Student: A lone glutamate stands out among the uncharged residues of this site on the target, a non-specific lipid-transfer protein from Lamiales. How does the nanobody meet it?

Target sequence: MAGCSTVRCFWALVLMGLVALGPQVWAEIQCNDAVSQVLPCEAYLLSGEAQPNAACCAAVQSLDKMAMSSTGDRRAICQCFKGIASSLPLNLDKAQRLPNLCHVTINIKIDPNVNCDRI

Starting nanobody: EVQLVESGGGLVQPGGSLTLSCAASGSISGIYYMAWYRQAPGKKRELVAGIFSSGLTFYMDSVKGRFTISRDNAKNSVYLQMNSLRAEDTAVYYCAALKITSTGAASYWGQGTLVTVSS

The predicted pose of the binder on its target:
């Protein structure tokens, strides 16, 4: 009798296929690139400026497009800014207002407590 | 790994001045933000001043006009010039750095230097 029945070989291929097909999220944007893009927002987020300037809003809109186009980019941006929010003296109320002031509806917040897997 | 070494603390009379220094070493590429925090007995650690790689500075209201943060990129160091010192400035002062990499943000802390303002 052969050592490999059709059922046993099928189960082995299914196990290898299930492991290979496990959930994968591709993150294309790097955190240092995301931070470099939003540098124009520093005056609004970190100092006394009451409104984001045009360069800041252009950066927010660019990140919004990336986050809308890729689950991997959305989660990478979220994880990046989550770590930053816990380490920088951000006014969280100003950060929360920023998408509305720049006319974007991104689901990514600068918040040390956000769950980046549920966005 | 980033290592931060503070120096310059000591005993000073009210109205006096001190300069704190923080030298960064190790894998310092990607440091985005360096800051001074302080912790007085019985109080929570609080941000005093920070400086970003862009040169933007931040000061808590209680120290504005008295303290100045500066950076020397050639020496990988930040300085806190503290003028017009008051008894309430007595604390352990900590240097902190935020490093931005491709994968995220990491914070590093020094061991602290004691500043005592007493007559």
């Amino acid at each position: 009798m052969a050592g490999c029945s059709t059922v046993r070989c099928f189960w082995a291929l299914v196990l290898m296929g299930l492991v290979a097909l496990g959930p994968q999220v591709w993150a294309e944007i790097q955190c240092n690139d995301a931070v470099s893009q939003v540098l124009p927002c520093e005056a609004y987020l970190l100092s006394g400026e009451a409104q984001p300037n045009a360069a800041c809003c252009a950066a927010v809109q660019s990140l919004d497009k990336m986050a809308m186009s890729s689950t991997g980019d959305r989660r990478a941006i979220c994880q990046c800014f989550k770590g930053i929010a816990s380490s920088l003296p951000l006014n969280l109320d100003k950060a929360q207002r920023l998408p509305n002031l720049c006319h974007v509806t991104i689901n990514i917040k600068i918040d040390p407590n956000v769950n980046c897997d549920r966005i | 790994e980033v290592q931060l070494v503070e120096s310059g603390g000591g005993l000073v009379q009210p109205g006096g001045s001190l300069t704190l220094s923080c030298a960064a070493s190790g894998s310092i590429s990607g440091i985005y933000y360096m800051a001074w925090y302080r912790q007085a007995p019985g109080k929570k650690r609080e941000l005093v001043a920070g400086i970003f790689s862009s040169g933007l500075t931040f000061y808590m209201d209680s120290v504005k006009g008295r303290f100045t943060i500066s950076r020397d990129n050639a020496k990988n160091s930040v300085y806190l010039q503290m003028n017009s010192l008051r008894a309430e400035d007595t604390a352990v002062y900590y240097c902190a750095a935020l490093k931005i990499t491709s994968t995220g943000a990491a914070s590093y802390w020094g061991q602290g230097t004691l500043v005592t303002v007493s007559s």

Tutor: That is target E42, on a helix, and it hydrogen-bonds to binder Y32 in CDR1 and S54 in CDR2, numbering each chain sequentially rather than by an antibody scheme. The nanobody also covers the target's nonpolar V35, L39, L46, L88 and P89, while CDR3 reaches the stretches around target C31 and S87. All structures and binding outcomes here are computed, not measured.

Student: What does G104S do in the first round?

Tutor: Computed binding goes down sharply. This CDR3 position only grazes target C31, as glycine or as serine. Elsewhere, binder Y33 loses its contact with target P89, and binder S107 its hydrogen bond to target S87. Serine may alter the loop's shape, but the local contacts don't explain so large a drop.

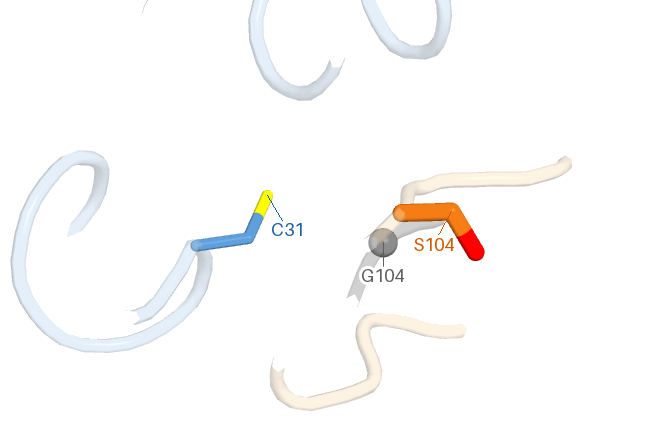
G104S is shown with the old residue in gray, the new side chain in orange and target C31 in blue. Here and below, any dashes link polar atoms that lie close in one sampled model; the discussion ignores those that don't recur across predictions.

Student: What about I100F?

Tutor: It ranks far lower than the start, which remains the working design. The CDR3 isoleucine nestles against target C31, N32, V35 and I84, whereas the phenylalanine version has no reliable predicted pose. Both residues are hydrophobic, so the likely trouble is fitting a larger, rigid ring.

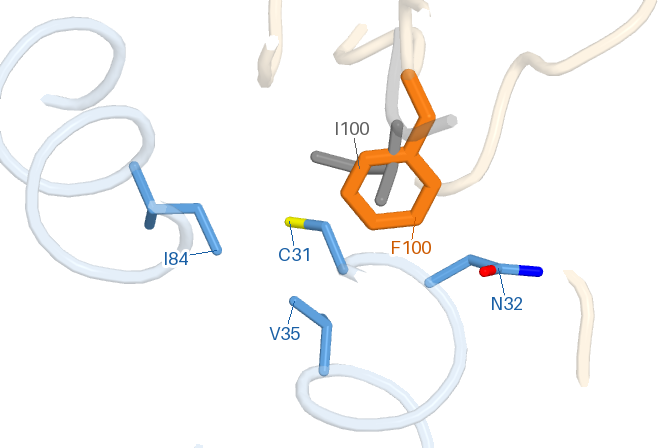
I100F appears among target C31, N32, V35 and I84.

Student: And L56D, in CDR2?

Tutor: That is predicted to impair binding severely. Leucine lies against target E42 and L46, and with aspartate the nanobody cannot be placed with confidence. Aspartate would remove nonpolar contact and bring a negative charge near the glutamate, plausibly a double cost.

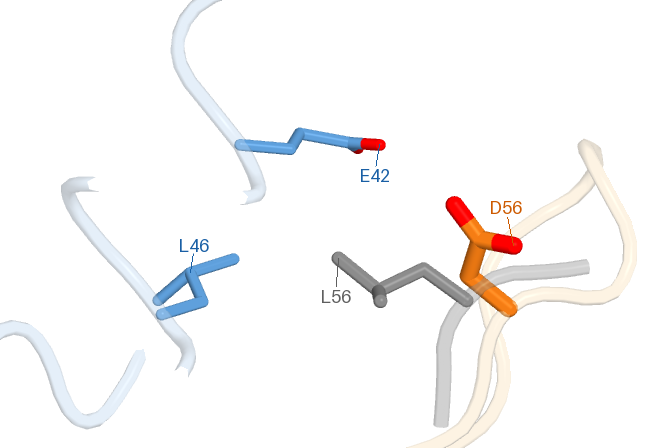
L56D is drawn beside target E42 and L46.

Student: How do Y32V and S107W fare together?

Tutor: The pair ranks far lower. Binder Y32 rests on target V35 and L39 while bonding to E42, and binder S107 in CDR3 bonds to target S87. No dependable pose emerges for the mutant. Valine lacks tyrosine's reach and hydroxyl, and tryptophan adds much bulk, but this round cannot separate their effects.

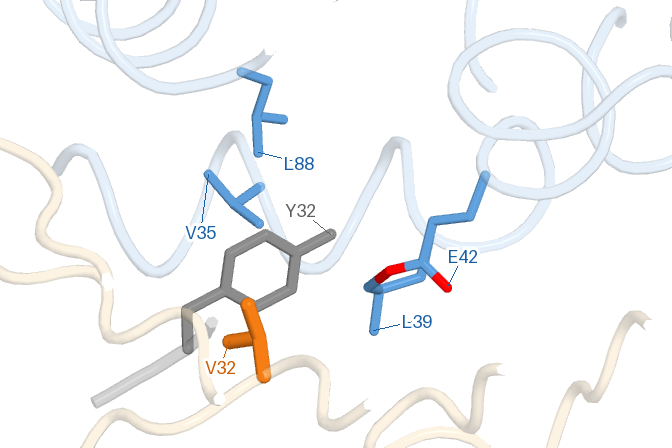
Y32V is shown with target V35, L39, E42 and L88.

Student: What happens with G104A and S107R?

Tutor: Computed binding stays about level, and neither mutation is kept. Alanine brushes target C31 as glycine does. Arginine gives up serine's bond to target S87, lying against that residue and bonding to the backbone of target S86 instead. One interaction may replace another, and glycine at binder position 104 is dispensable, at least in this pairing.

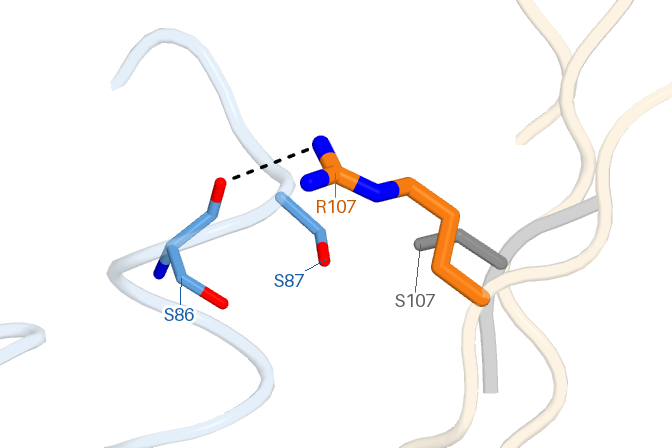
S107R appears with target S86 and S87.

Student: And S107T alone?

Tutor: It ranks about the same, so the working design stands. Threonine retains a hydroxyl but only skims target S87, without the hydrogen bond, and binder L56 loses contact with target E42. This suggests that the bond to S87 is not essential.

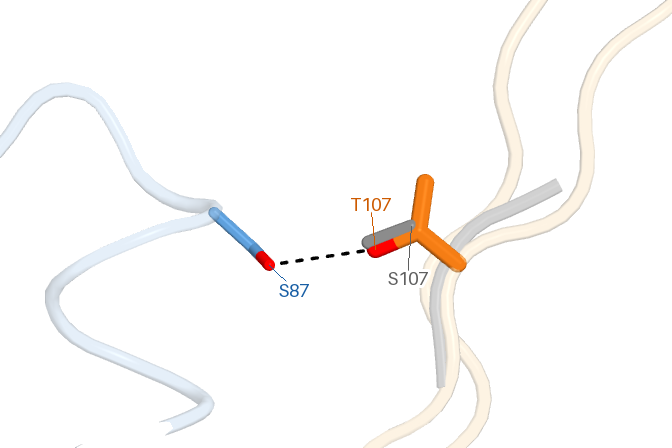
S107T is drawn next to target S87.

Student: What does S107A do at that position?

Tutor: Computed binding goes down a long way. Alanine contacts target S87 and L88 without the hydrogen bond, and the pose moves. Binder F52 trades target L88 for E42, binder F58 gains target L46, and binder A105 gains target I84, while binder Y33 and framework L47 both leave target P89. Since threonine also loses the bond, the rearrangement seems the likelier cause. New contacts need not make up for those they displace.

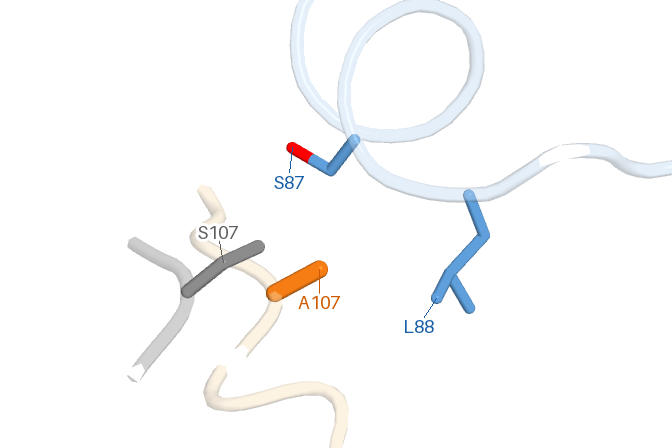
S107A is shown beside target S87 and L88.

Student: How about T101N with G104M?

Tutor: These are predicted to impair binding greatly. Binder T101 makes a backbone-to-backbone hydrogen bond with target N32, and binder G104 hardly meets target C31. The mutant's placement is uncertain. Asparagine could in principle make the same backbone bond, so a disturbed CDR3 shape is one possibility, with either mutation responsible.

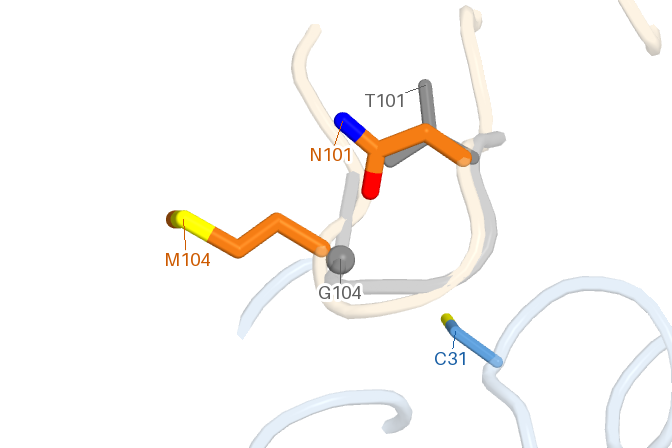
T101N and G104M appear with target C31.

Student: What comes of Y33M and S102W?

Tutor: The design ranks far lower. Binder Y33 in CDR1 covers target L88 and P89, while binder S102 in CDR3 touches target Q30 and pairs its backbone with that of C31. There is no trustworthy pose afterward. Tryptophan might crowd that close backbone pairing, although neither mutation is isolated here.

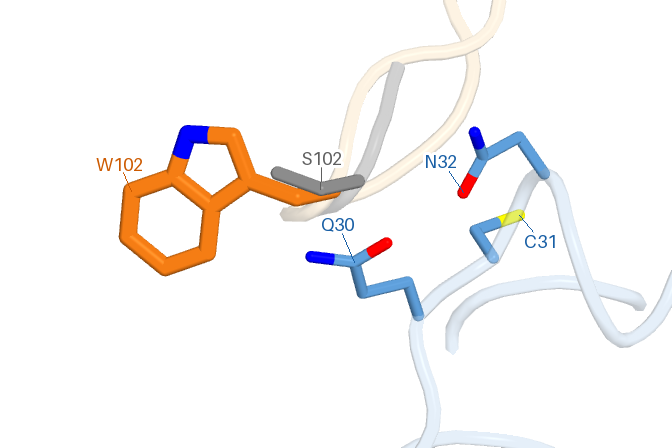
S102W is drawn with target Q30, C31 and N32.

Student: And Y32H with G104W?

Tutor: Computed binding goes down steeply, and no clear pose remains. Histidine is aromatic and can hydrogen-bond, but it is shorter and more polar than tyrosine, so it may fail to span target V35, L39 and E42. Replacing the glycine near target C31 with tryptophan could equally be at fault.

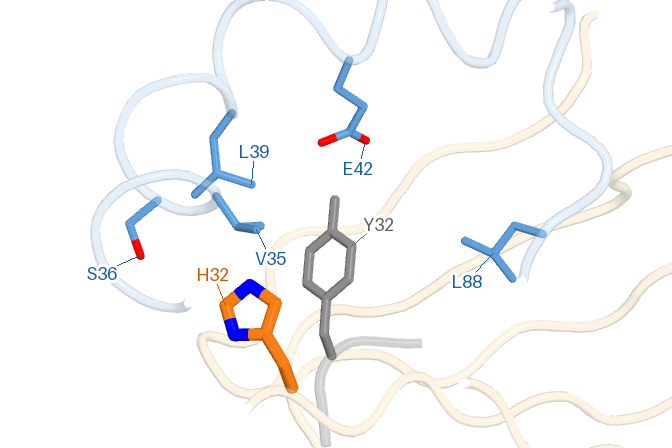
Y32H is shown among target V35, S36, L39, E42 and L88.

Student: What does Y32N do by itself?

Tutor: It is predicted to impair binding heavily, leaving the nanobody without a convincing placement. This time the loss belongs to binder position 32 alone. A short polar amide apparently cannot replace a ring that covers target V35 and L39 and carries a hydroxyl out to E42.

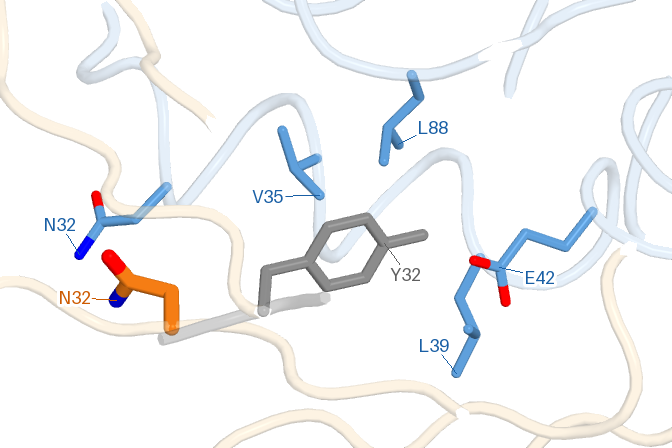
Binder Y32N appears with the target's N32, V35, L39, E42 and L88.

Student: Where do Y33A and G104L lead?

Tutor: Computed binding goes down by a wide margin. Alanine is probably too short to cover target L88 and P89 as tyrosine does, and leucine adds bulk where glycine sits close to target C31. With no credible pose for the mutant, either could be the cause.

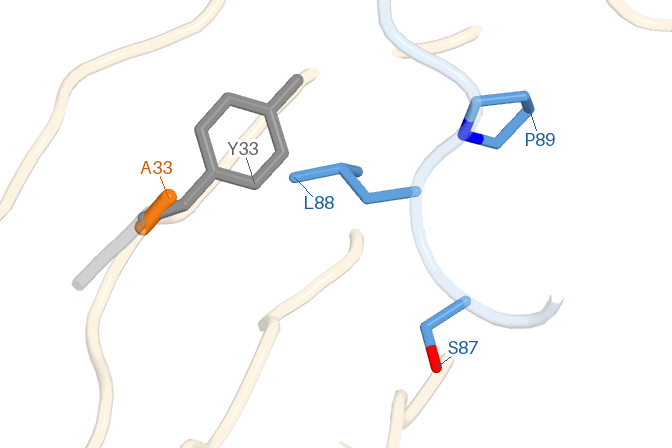
Y33A is shown with target S87, L88 and P89.

Student: How does Y32K with T101S turn out?

Tutor: It ranks far lower than the working design. Lysine could in theory replace tyrosine's bond to target E42 with a salt bridge, and serine could retain the backbone bond to target N32, but no reliable pose supports either. Opposite charge may be a poor substitute for the ring, though T101S could contribute to the loss.

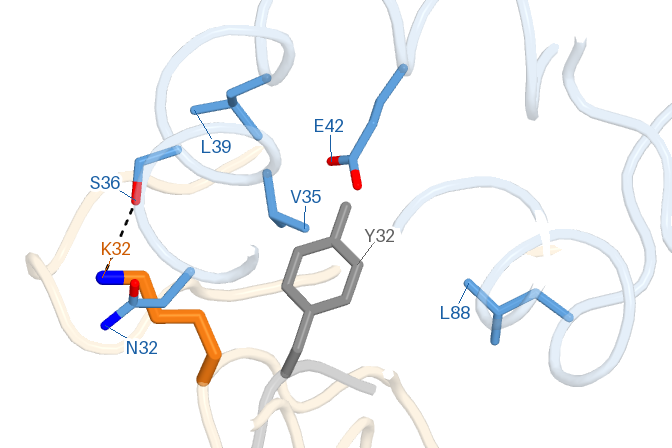
Binder Y32K is drawn among the target's N32, V35, S36, L39, E42 and L88.

Student: What about F58W and S102A?

Tutor: Computed binding goes up, and both mutations enter the working design. In CDR2, tryptophan rests on target P89 as phenylalanine does. Alanine preserves serine's contact with target Q30 and its backbone bond to C31, which needs no hydroxyl. Meanwhile, binder A105 leaves target G83, and binder S107 loses its bond to target S87. A broader aromatic face may suit the proline, but the contacts don't clearly explain the gain, and neither mutation can be credited alone.

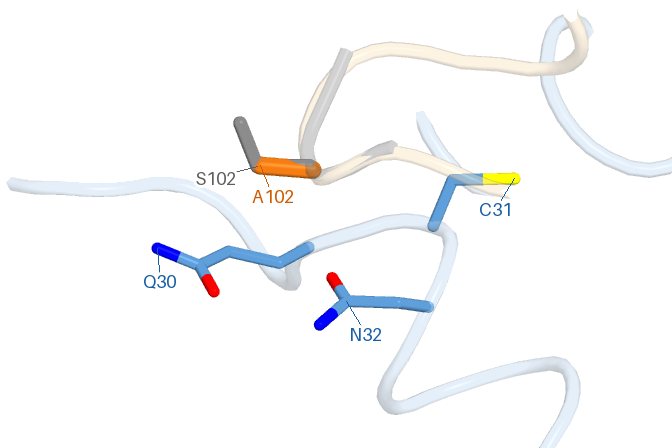
S102A appears beside target Q30, C31 and N32.

Student: What does Y32V do alone in this working design?

Tutor: It ranks far lower and is not kept. Tyrosine here lies on target L39 and still bonds to E42, whereas the valine version finds no dependable pose. So valine is costly even without S107W beside it. Taken with the asparagine result, this suggests that neither a small nonpolar side chain nor a small polar one can do tyrosine's combined job.

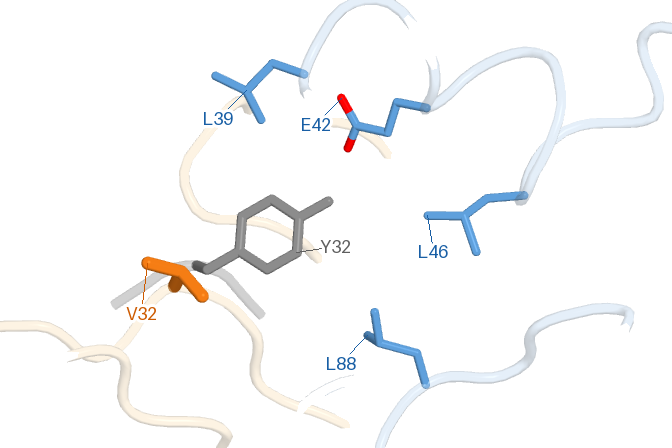
Y32V is drawn with target L39, E42, L46 and L88.

Student: And Y33M paired with S107H?

Tutor: The pair is predicted to improve binding, and both are carried forward. Methionine keeps tyrosine's contact with target L88 but lets go of P89. Histidine settles against target S87, which serine only skims by now, and binder Y32 gains a contact with target L88. Flexible methionine may leave its neighbor room to approach that leucine, though the credit cannot be divided. The result also casts suspicion on S102W in the earlier round with Y33M, although the surrounding sequence differs.

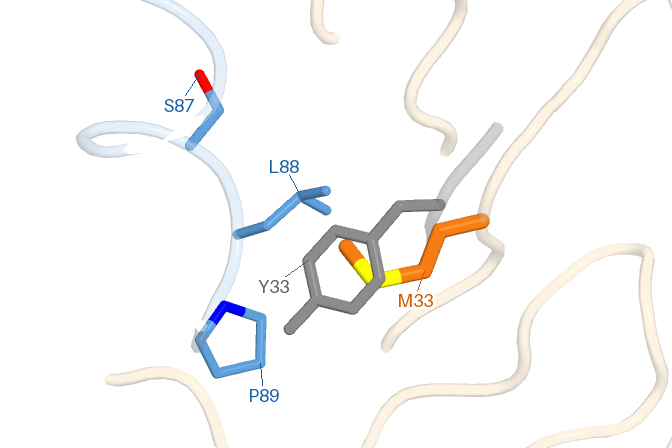
Y33M is shown next to target S87, L88 and P89.

Student: How does A105P fare?

Tutor: It ranks higher and joins the working design. Alanine at this CDR3 position has only glancing contact with target I84 and S87, while proline sits against G83, I84 and S87 on the target helix. Its ring probably fills space over the glycine, which has no side chain. Proline also restricts the backbone and may help hold the loop in a suitable shape.

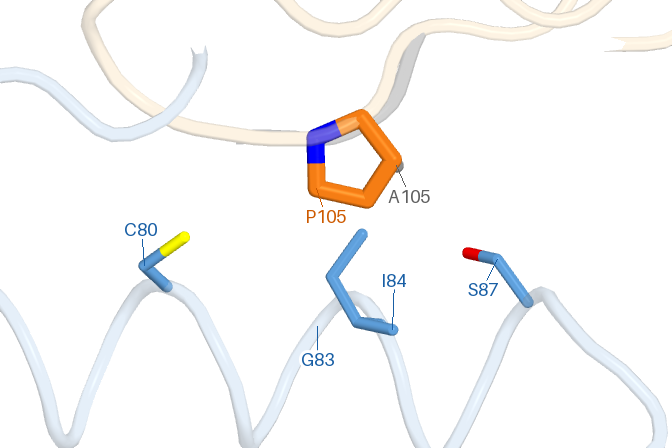
A105P appears with target C80, G83, I84 and S87.

Student: What happens with G30S?

Tutor: Computed binding is essentially unchanged, and glycine stays. Neither residue makes a lasting contact with the target from this CDR1 position, so the added hydroxyl presumably has little to act on.

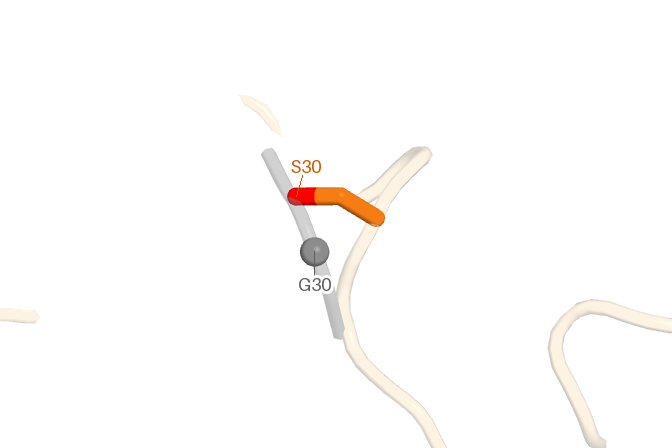
G30S is shown with no target residue near enough to be drawn.

Student: Which design comes out best overall?

Tutor: The one carrying Y33M, F58W, S102A, A105P and S107H. It ranks far higher than the start, and its interface is predicted with confidence.

Final nanobody: EVQLVESGGGLVQPGGSLTLSCAASGSISGIYMMAWYRQAPGKKRELVAGIFSSGLTWYMDSVKGRFTISRDNAKNSVYLQMNSLRAEDTAVYYCAALKITATGPAHYWGQGTLVTVSS

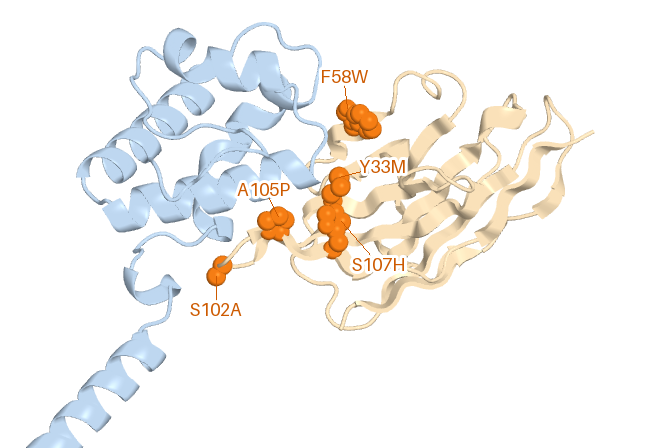
The whole final complex is shown with the target in pale blue, the binder in pale orange and the side chains that differ from the start as orange spheres.

Student: So what does this target want from a binder?

Tutor: The predictions favor a largely nonpolar surface with hydroxyls placed for target E42, supplied by binder Y32 and S54. Tyrosine at 32 also covers target L39 and L88, and every design that replaces it ranks far lower. Binder F52 and L56 cover target L46, binder M33, F52 and L98 surround target L88, and binder L47 and W58 meet target P89.

In CDR3, they favor isoleucine at 100 against target C31, N32 and V35, followed by backbone bonds from binder T101 and a small residue at 102. Proline at 105 fits the target helix around G83, and histidine at 107 lies on target S87. Of the kept mutations, only A105P is supported alone; the rest are supported as pairs.

They argue against aspartate at binder position 56, near the glutamate, phenylalanine at 100, and alanine at 107, which shifts the pose. Bulk at 102 or 104 looks risky, though that evidence comes from paired mutations. At 104 even serine is predicted to impair binding greatly, so glycine, or possibly alanine, is the safer choice.